# Mutating a minibinder against the chaperone Skp

A lone tyrosine stands among the charged, polar and greasy side chains of a helical site on Skp, a bacterial chaperone for outer membrane proteins. Skp is the target here, and the binder is an 88-residue helical miniprotein. All structures and binding effects are computed, not measured, and may be mistaken.

Target sequence: MKHFSKFLLILFVFATSTSFAQTFKFGHINSQELIALMPDRDSAVLKMDKYGKQLQQDMDDIQAEFQTKMNIFQQKQATWTAVVLEDKQKELQQIQARFEAFQTNAQQEYQQMQQILFAPVYQKANETLIKIGKDNGYTYIFDVSTGSIPFFNEAQSTDVMPMAKTMLKIPADKKPMAIPSPADQAAAQGQTKATK

Starting binder: MSRYRRAMRRLRRILSRVFGDDDDDFDDFVRYAEEILRKFGGEAYRFLKRVIRRLMKNDGDEEEKREVEKDLEEFKRELEELRREDRR

Modelled complex:
Amino acid sequence: MKHFSKFLLILFVFATSTSFAQTFKFGHINSQELIALMPDRDSAVLKMDKYGKQLQQDMDDIQAEFQTKMNIFQQKQATWTAVVLEDKQKELQQIQARFEAFQTNAQQEYQQMQQILFAPVYQKANETLIKIGKDNGYTYIFDVSTGSIPFFNEAQSTDVMPMAKTMLKIPADKKPMAIPSPADQAAAQGQTKATK
Amino acid sequence: MSRYRRAMRRLRRILSRVFGDDDDDFDDFVRYAEEILRKFGGEAYRFLKRVIRRLMKNDGDEEEKREVEKDLEEFKRELEELRREDRR
């Protein structure tokens, strides 16, 4: 075999080796931590809390109406005619039915409102990560918040949290917003026990 | 998108009054709401109206409630006009 042919073979092997040595750029993020720091999420949480409190107030109003009408019934039933008594009993039954329907509807409304208020927050976080990946040449940015990635080599992956926080204008000292109380959350979802 | 701009600006103003926030705080929400209103029309409007009325039930004076109700009716008219143009 001539020396020139051996040089061509060596050059070909070297060229193919450099193709396989192409650098891939991997990043990772905890998306739940990022979303928890977003001012947009804080605003959505506050709006959900305001709406949940109004749902609870509406439920409390129905209960107060029932209590008021029940007290009048107990006080005055002996003074009423049979027709009035029957009307008052039907009125109490209708208020109770309205309360039960409200609990079911309030849970559905709360869930729909969560979707409407939080979907744009999740979308903004996702769009930010896509832009980071495109602008910085990442092959993959893994989301490590869900446990779907049981292992990755942290030395070979860049945490993109600082970059994401900069793009989303999150202050460096920002901390997650305090979560509304369990009572407020349960009432807003219609999960408060109807003990009265 | 640009066809819905005036209607979405009105929605943003209504939401700002009801939640007590700055109009600019609703930019992302309004963009998402426009998509939902285009796809689901009357159902999405009826849900938003129910939410807005519930938030106003015990808040604001009667003049503010009338202003928001006026804005809601105008918003409805704007959406119906846009949907008629889409159905031609």

Each mutant carries one mutation in the binder, made on the best design so far and compared with it.

1. L55->V, in helix 3, is predicted to bind far more weakly. The leucine rests against target K50 and Y51, and with valine the binder has no reliable placement. The shorter, branched side chain probably cannot reach that surface. The starting design stays.

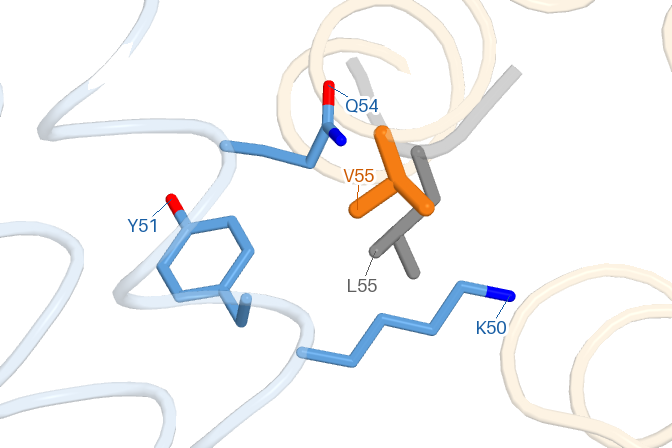
L55->V near target K50, Y51 and Q54, with the old side chain gray, the new one orange and target residues blue. Here and below, any dashes link polar atoms that lie close in one sampled model; the text follows the consensus of the predictions, so the two can differ.

2. With V51->Y, also in helix 3, predicted affinity is much lower. The binder's valine fits against target Y51 and M113, whereas the mutant yields no convincing complex. A large ring likely crowds a space suited to a small hydrophobic group, so valine is kept.

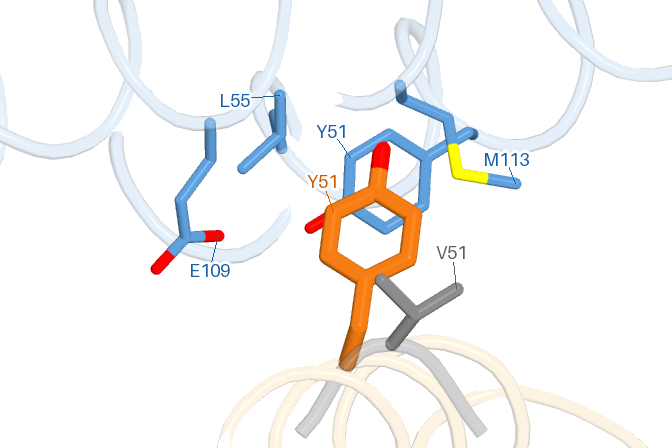
V51->Y, overlaid on the earlier design's pose, with target Y51, L55, E109 and M113.

3. D28->E, in helix 2, leaves predicted affinity about the same. Aspartate forms a salt bridge with target K124 but lies near the like charge of target D40. Glutamate instead leans against K124 and still carries a negative charge, which may make the trade even. It is not adopted.

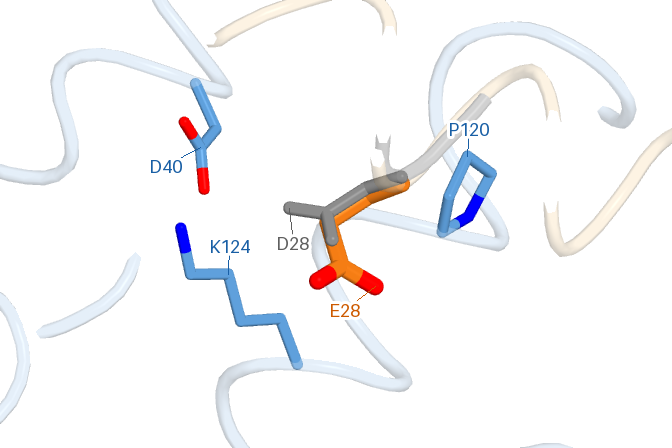
D28->E beside target D40, P120 and K124.

4. D28->I is expected to hurt. Isoleucine gives up the salt bridge and lies against target P120 and K124. Since glutamate also loses the bridge at no cost, the penalty may come from having no negative charge near that lysine. Aspartate remains.

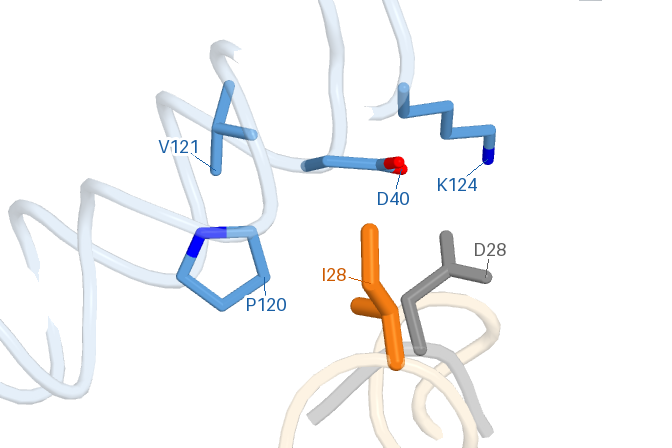
D28->I with target D40, P120, V121 and K124.

5. L55->Q is predicted to be very harmful. With the leucine gone from target K50 and Y51, no dependable bound arrangement emerges. Glutamine has the length that valine lacks, which suggests that the position needs nonpolar character as well as reach. The mutant is dropped.

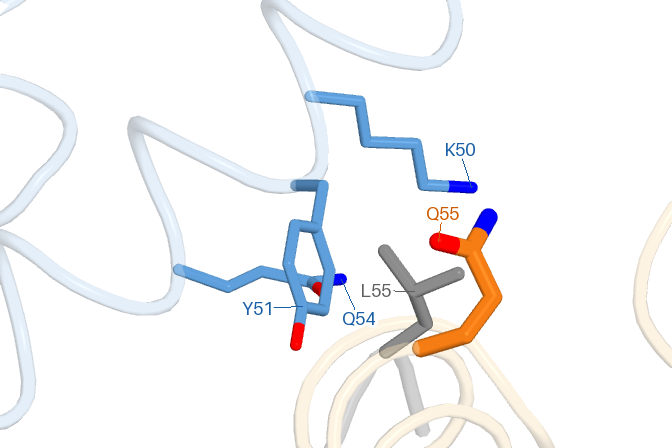
L55->Q next to target K50, Y51 and Q54.

6. For N58->Q, in a binder loop, predicted affinity is far lower. The asparagine only grazes target Q54, Q57 and D61, yet lengthening it by one carbon leaves the binder's position uncertain. These contacts do not explain so large an effect. Asparagine stays.

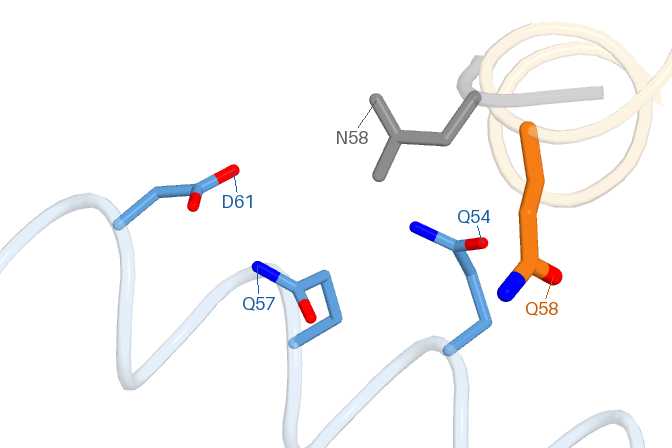
N58->Q near target Q54, Q57 and D61.

7. The I36->Q mutant, altered in helix 2, is predicted to bind more tightly. Neither side chain keeps steady contact with Skp. Elsewhere, binder D21 and F29 now pack against target K47 and binder Y32 against target I116, while binder R31 loses its salt bridge to target E127. The benefit seems indirect, perhaps from a shift in how helix 2 sits. This becomes the best design so far.

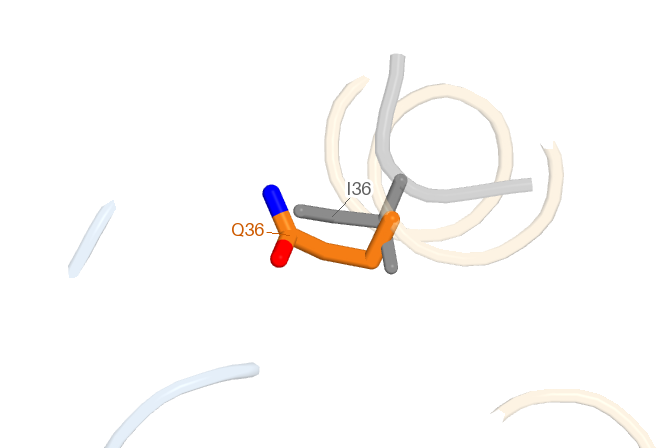
I36->Q, with no target residue close enough to draw.

8. F47->L, in helix 3, is expected to hurt badly. The phenylalanine ring spreads across target E109, Q112, M113 and I116, and the leucine mutant cannot be placed on Skp with confidence. Being hydrophobic is apparently not enough without the broad, flat ring. Phenylalanine is retained.

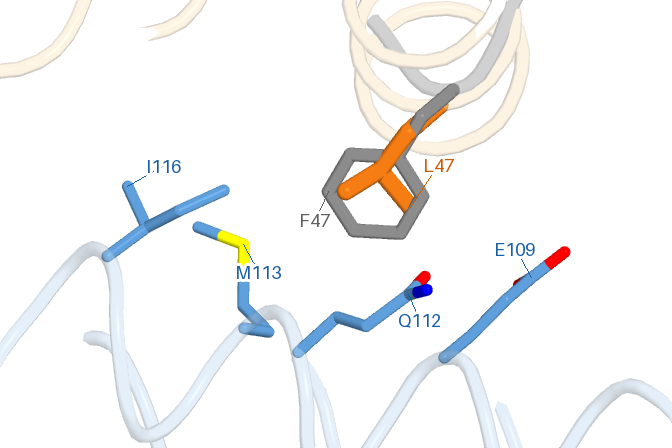
F47->L among target E109, Q112, M113 and I116.

9. Predicted affinity is higher with E34->L, in helix 2. The position has no lasting contact with the target before or after, though binder D25 gains a hydrogen bond to target S43. Leucine might steady the helix, but the contacts do not settle the cause. The mutation is carried forward with Q36.

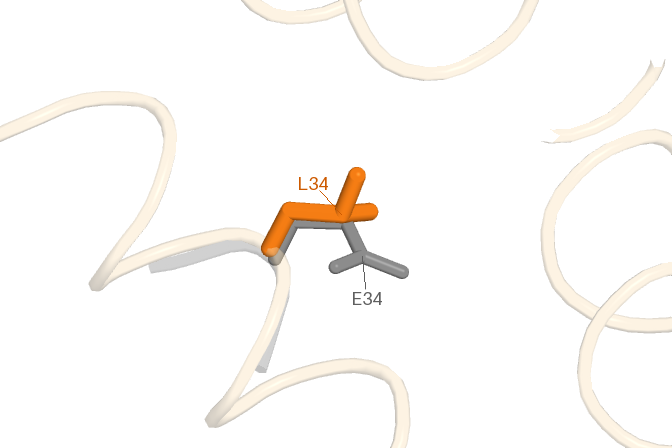
E34->L, too far from the target for any of its residues to appear.

10. F47->Y is predicted to be harmful. Tyrosine keeps the ring's packing and adds hydrogen bonds to the backbone of target E109 and M113. Binder D23 also reaches target S43, but binder F19 loses touch with M113. Accommodating a hydroxyl in this greasy patch may cost more than the new bonds repay, and the mutant is set aside.

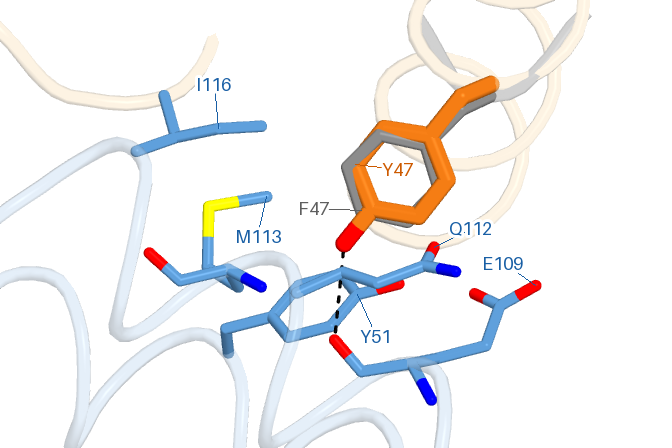
F47->Y with target Y51, E109, Q112, M113 and I116.

11. With F47->T, the design is predicted to bind much more weakly. Threonine touches and hydrogen-bonds to target Q112 but abandons E109, M113 and I116. Helix 2 also loses contacts, including the salt bridge from binder D28 to target K124. A small polar group seems unable to cover the ring's footprint, so F47 stays.

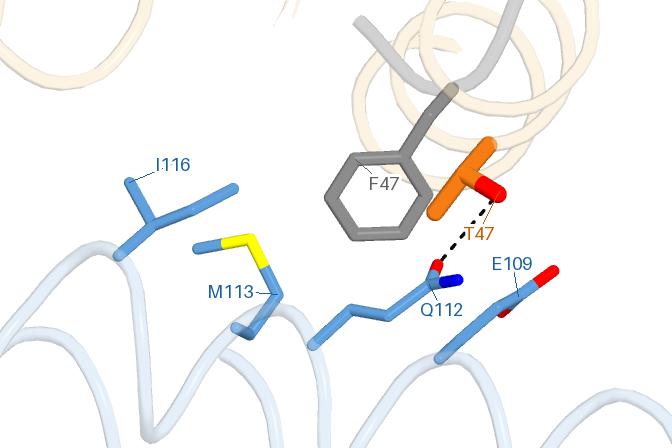
F47->T facing target E109, Q112, M113 and I116.

12. D25->Y, in helix 2, is expected to help. The aspartate hydrogen-bonds to target S43 but presses against the similarly charged target D40. Tyrosine lies across target D40, S43, A44, K47, L117 and V121, and hydrogen-bonds to the backbone of L117. Binder Y32 now reaches target Q123, while binder F26 and F29 leave target K47 and binder D28 loses its bridge to target K124. Relieving the repulsion and filling the space between target helices probably outweigh those losses. Y25 joins the best design so far.

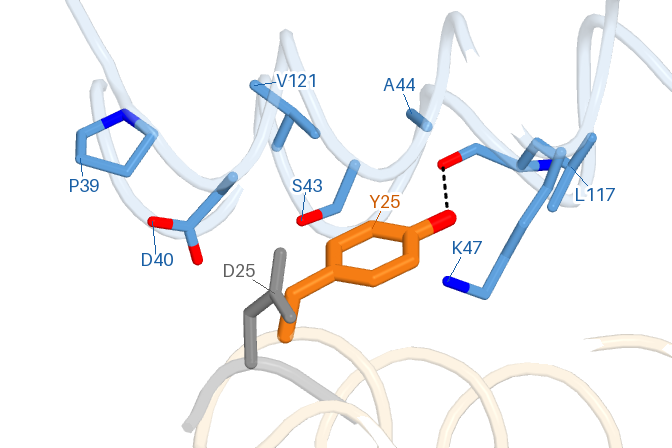
D25->Y amid target D40, S43, A44, K47, L117 and V121.

13. D28->I, tried again with Y25 present, is predicted to be harmless but brings no gain. The aspartate sits near target D40, and isoleucine once more meets target P120 and K124. With the salt bridge to K124 already gone, the negative charge presumably matters less than it does in the starting design. The mutation is not kept.

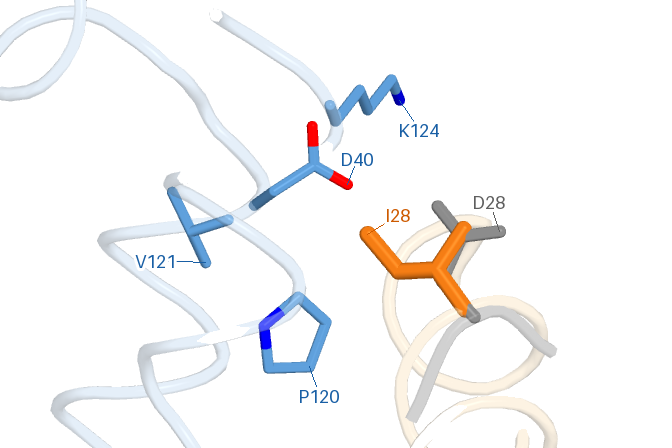
D28->I alongside target D40, P120, V121 and K124.

14. R54->W, in helix 3, sends predicted affinity far lower. The arginine runs along target Y51, Q54, L55 and D58, hydrogen-bonds to that tyrosine, and forms salt bridges with target D58 and E109. Tryptophan gives no trustworthy complex, probably because a rigid, neutral ring cannot pair with these acids. Arginine stays.

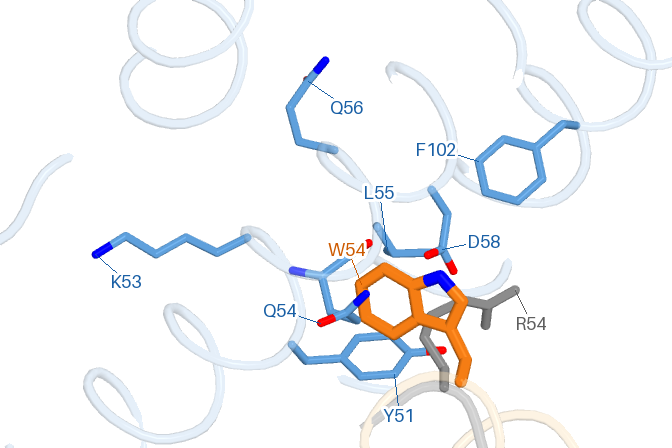
R54->W, superimposed on the earlier design's pose, with target Y51, Q54, L55, D58 and F102.

15. The L55->E mutant is predicted to bind far more weakly. Leucine's packing against target K50 and Y51 gives way to an ill-defined complex. An acid might seem a good partner for the lysine, but as with valine and glutamine, the result suggests that leucine's nonpolar shape is what counts. Leucine is kept.

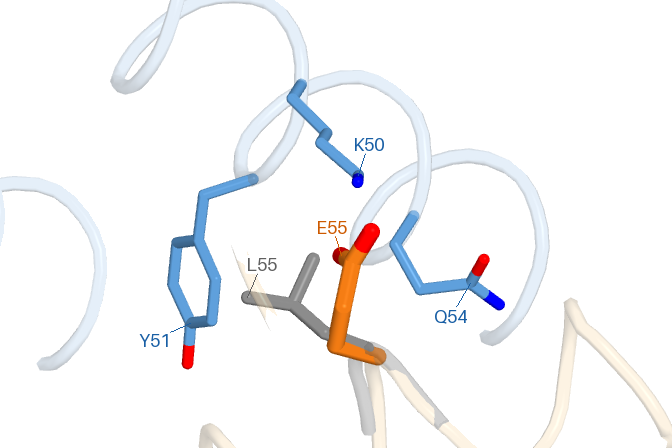
L55->E, laid over the earlier design's pose, near target K50, Y51 and Q54.

16. Y32->F, in helix 2, makes no real difference to predicted affinity. Both rings cover target I116, A119, P120 and Q123, so the hydroxyl appears dispensable. The design keeps its tyrosine.

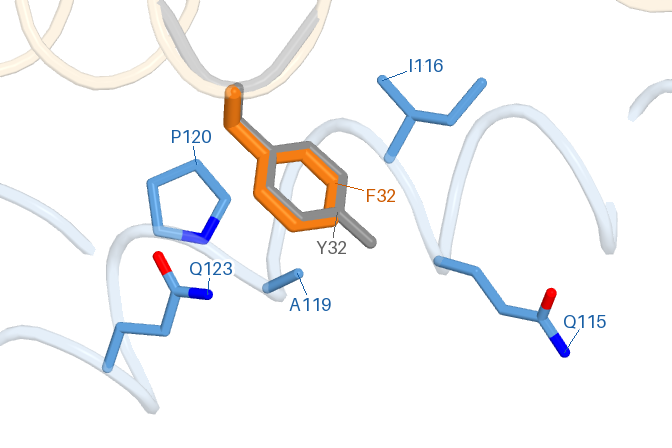
Y32->F against target I116, A119, P120 and Q123.

The best design overall is mutant 12, which combines D25->Y, E34->L and I36->Q. It has a confidently modelled interface and is predicted to bind far more tightly than the starting design.

Final binder: MSRYRRAMRRLRRILSRVFGDDDDYFDDFVRYALEQLRKFGGEAYRFLKRVIRRLMKNDGDEEEKREVEKDLEEFKRELEELRREDRR

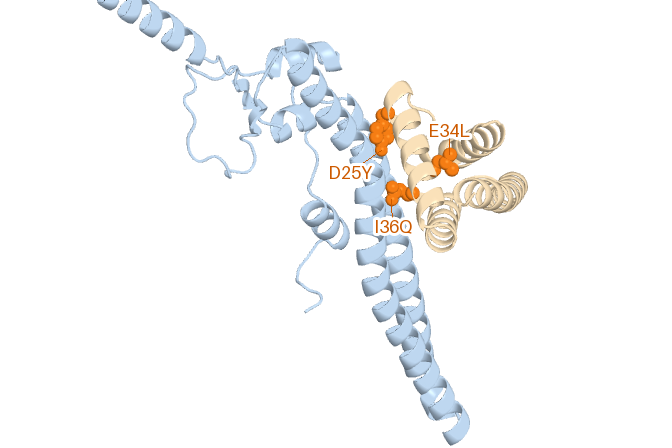
The final complex, with Skp pale blue, the binder pale orange and the side chains changed from the start as orange spheres.

On helix 3, the predictions favor closely fitted hydrophobic side chains around target Y51 and M113: phenylalanine at binder position 47, a compact valine at 51 and leucine at 55. Positive charges border this patch, with binder R54 bridging target D58 and E109. Binder R50 and K57 also pair with target acids, and binder F19 and F29 add packing at target M113, though none of these is tested by mutation.

On helix 2, the predictions favor tyrosine over an acid at 25, beside target D40, and accept either tyrosine or phenylalanine at 32. Glutamine at 36 and leucine at 34 are expected to help without steady contact, and position 28 tolerates isoleucine in the final background. The changes to avoid are a smaller or hydroxyl-bearing side chain at 47, a bulky ring at 51 or 54, a shorter or polar residue at 55, and glutamine in place of the loop asparagine at 58.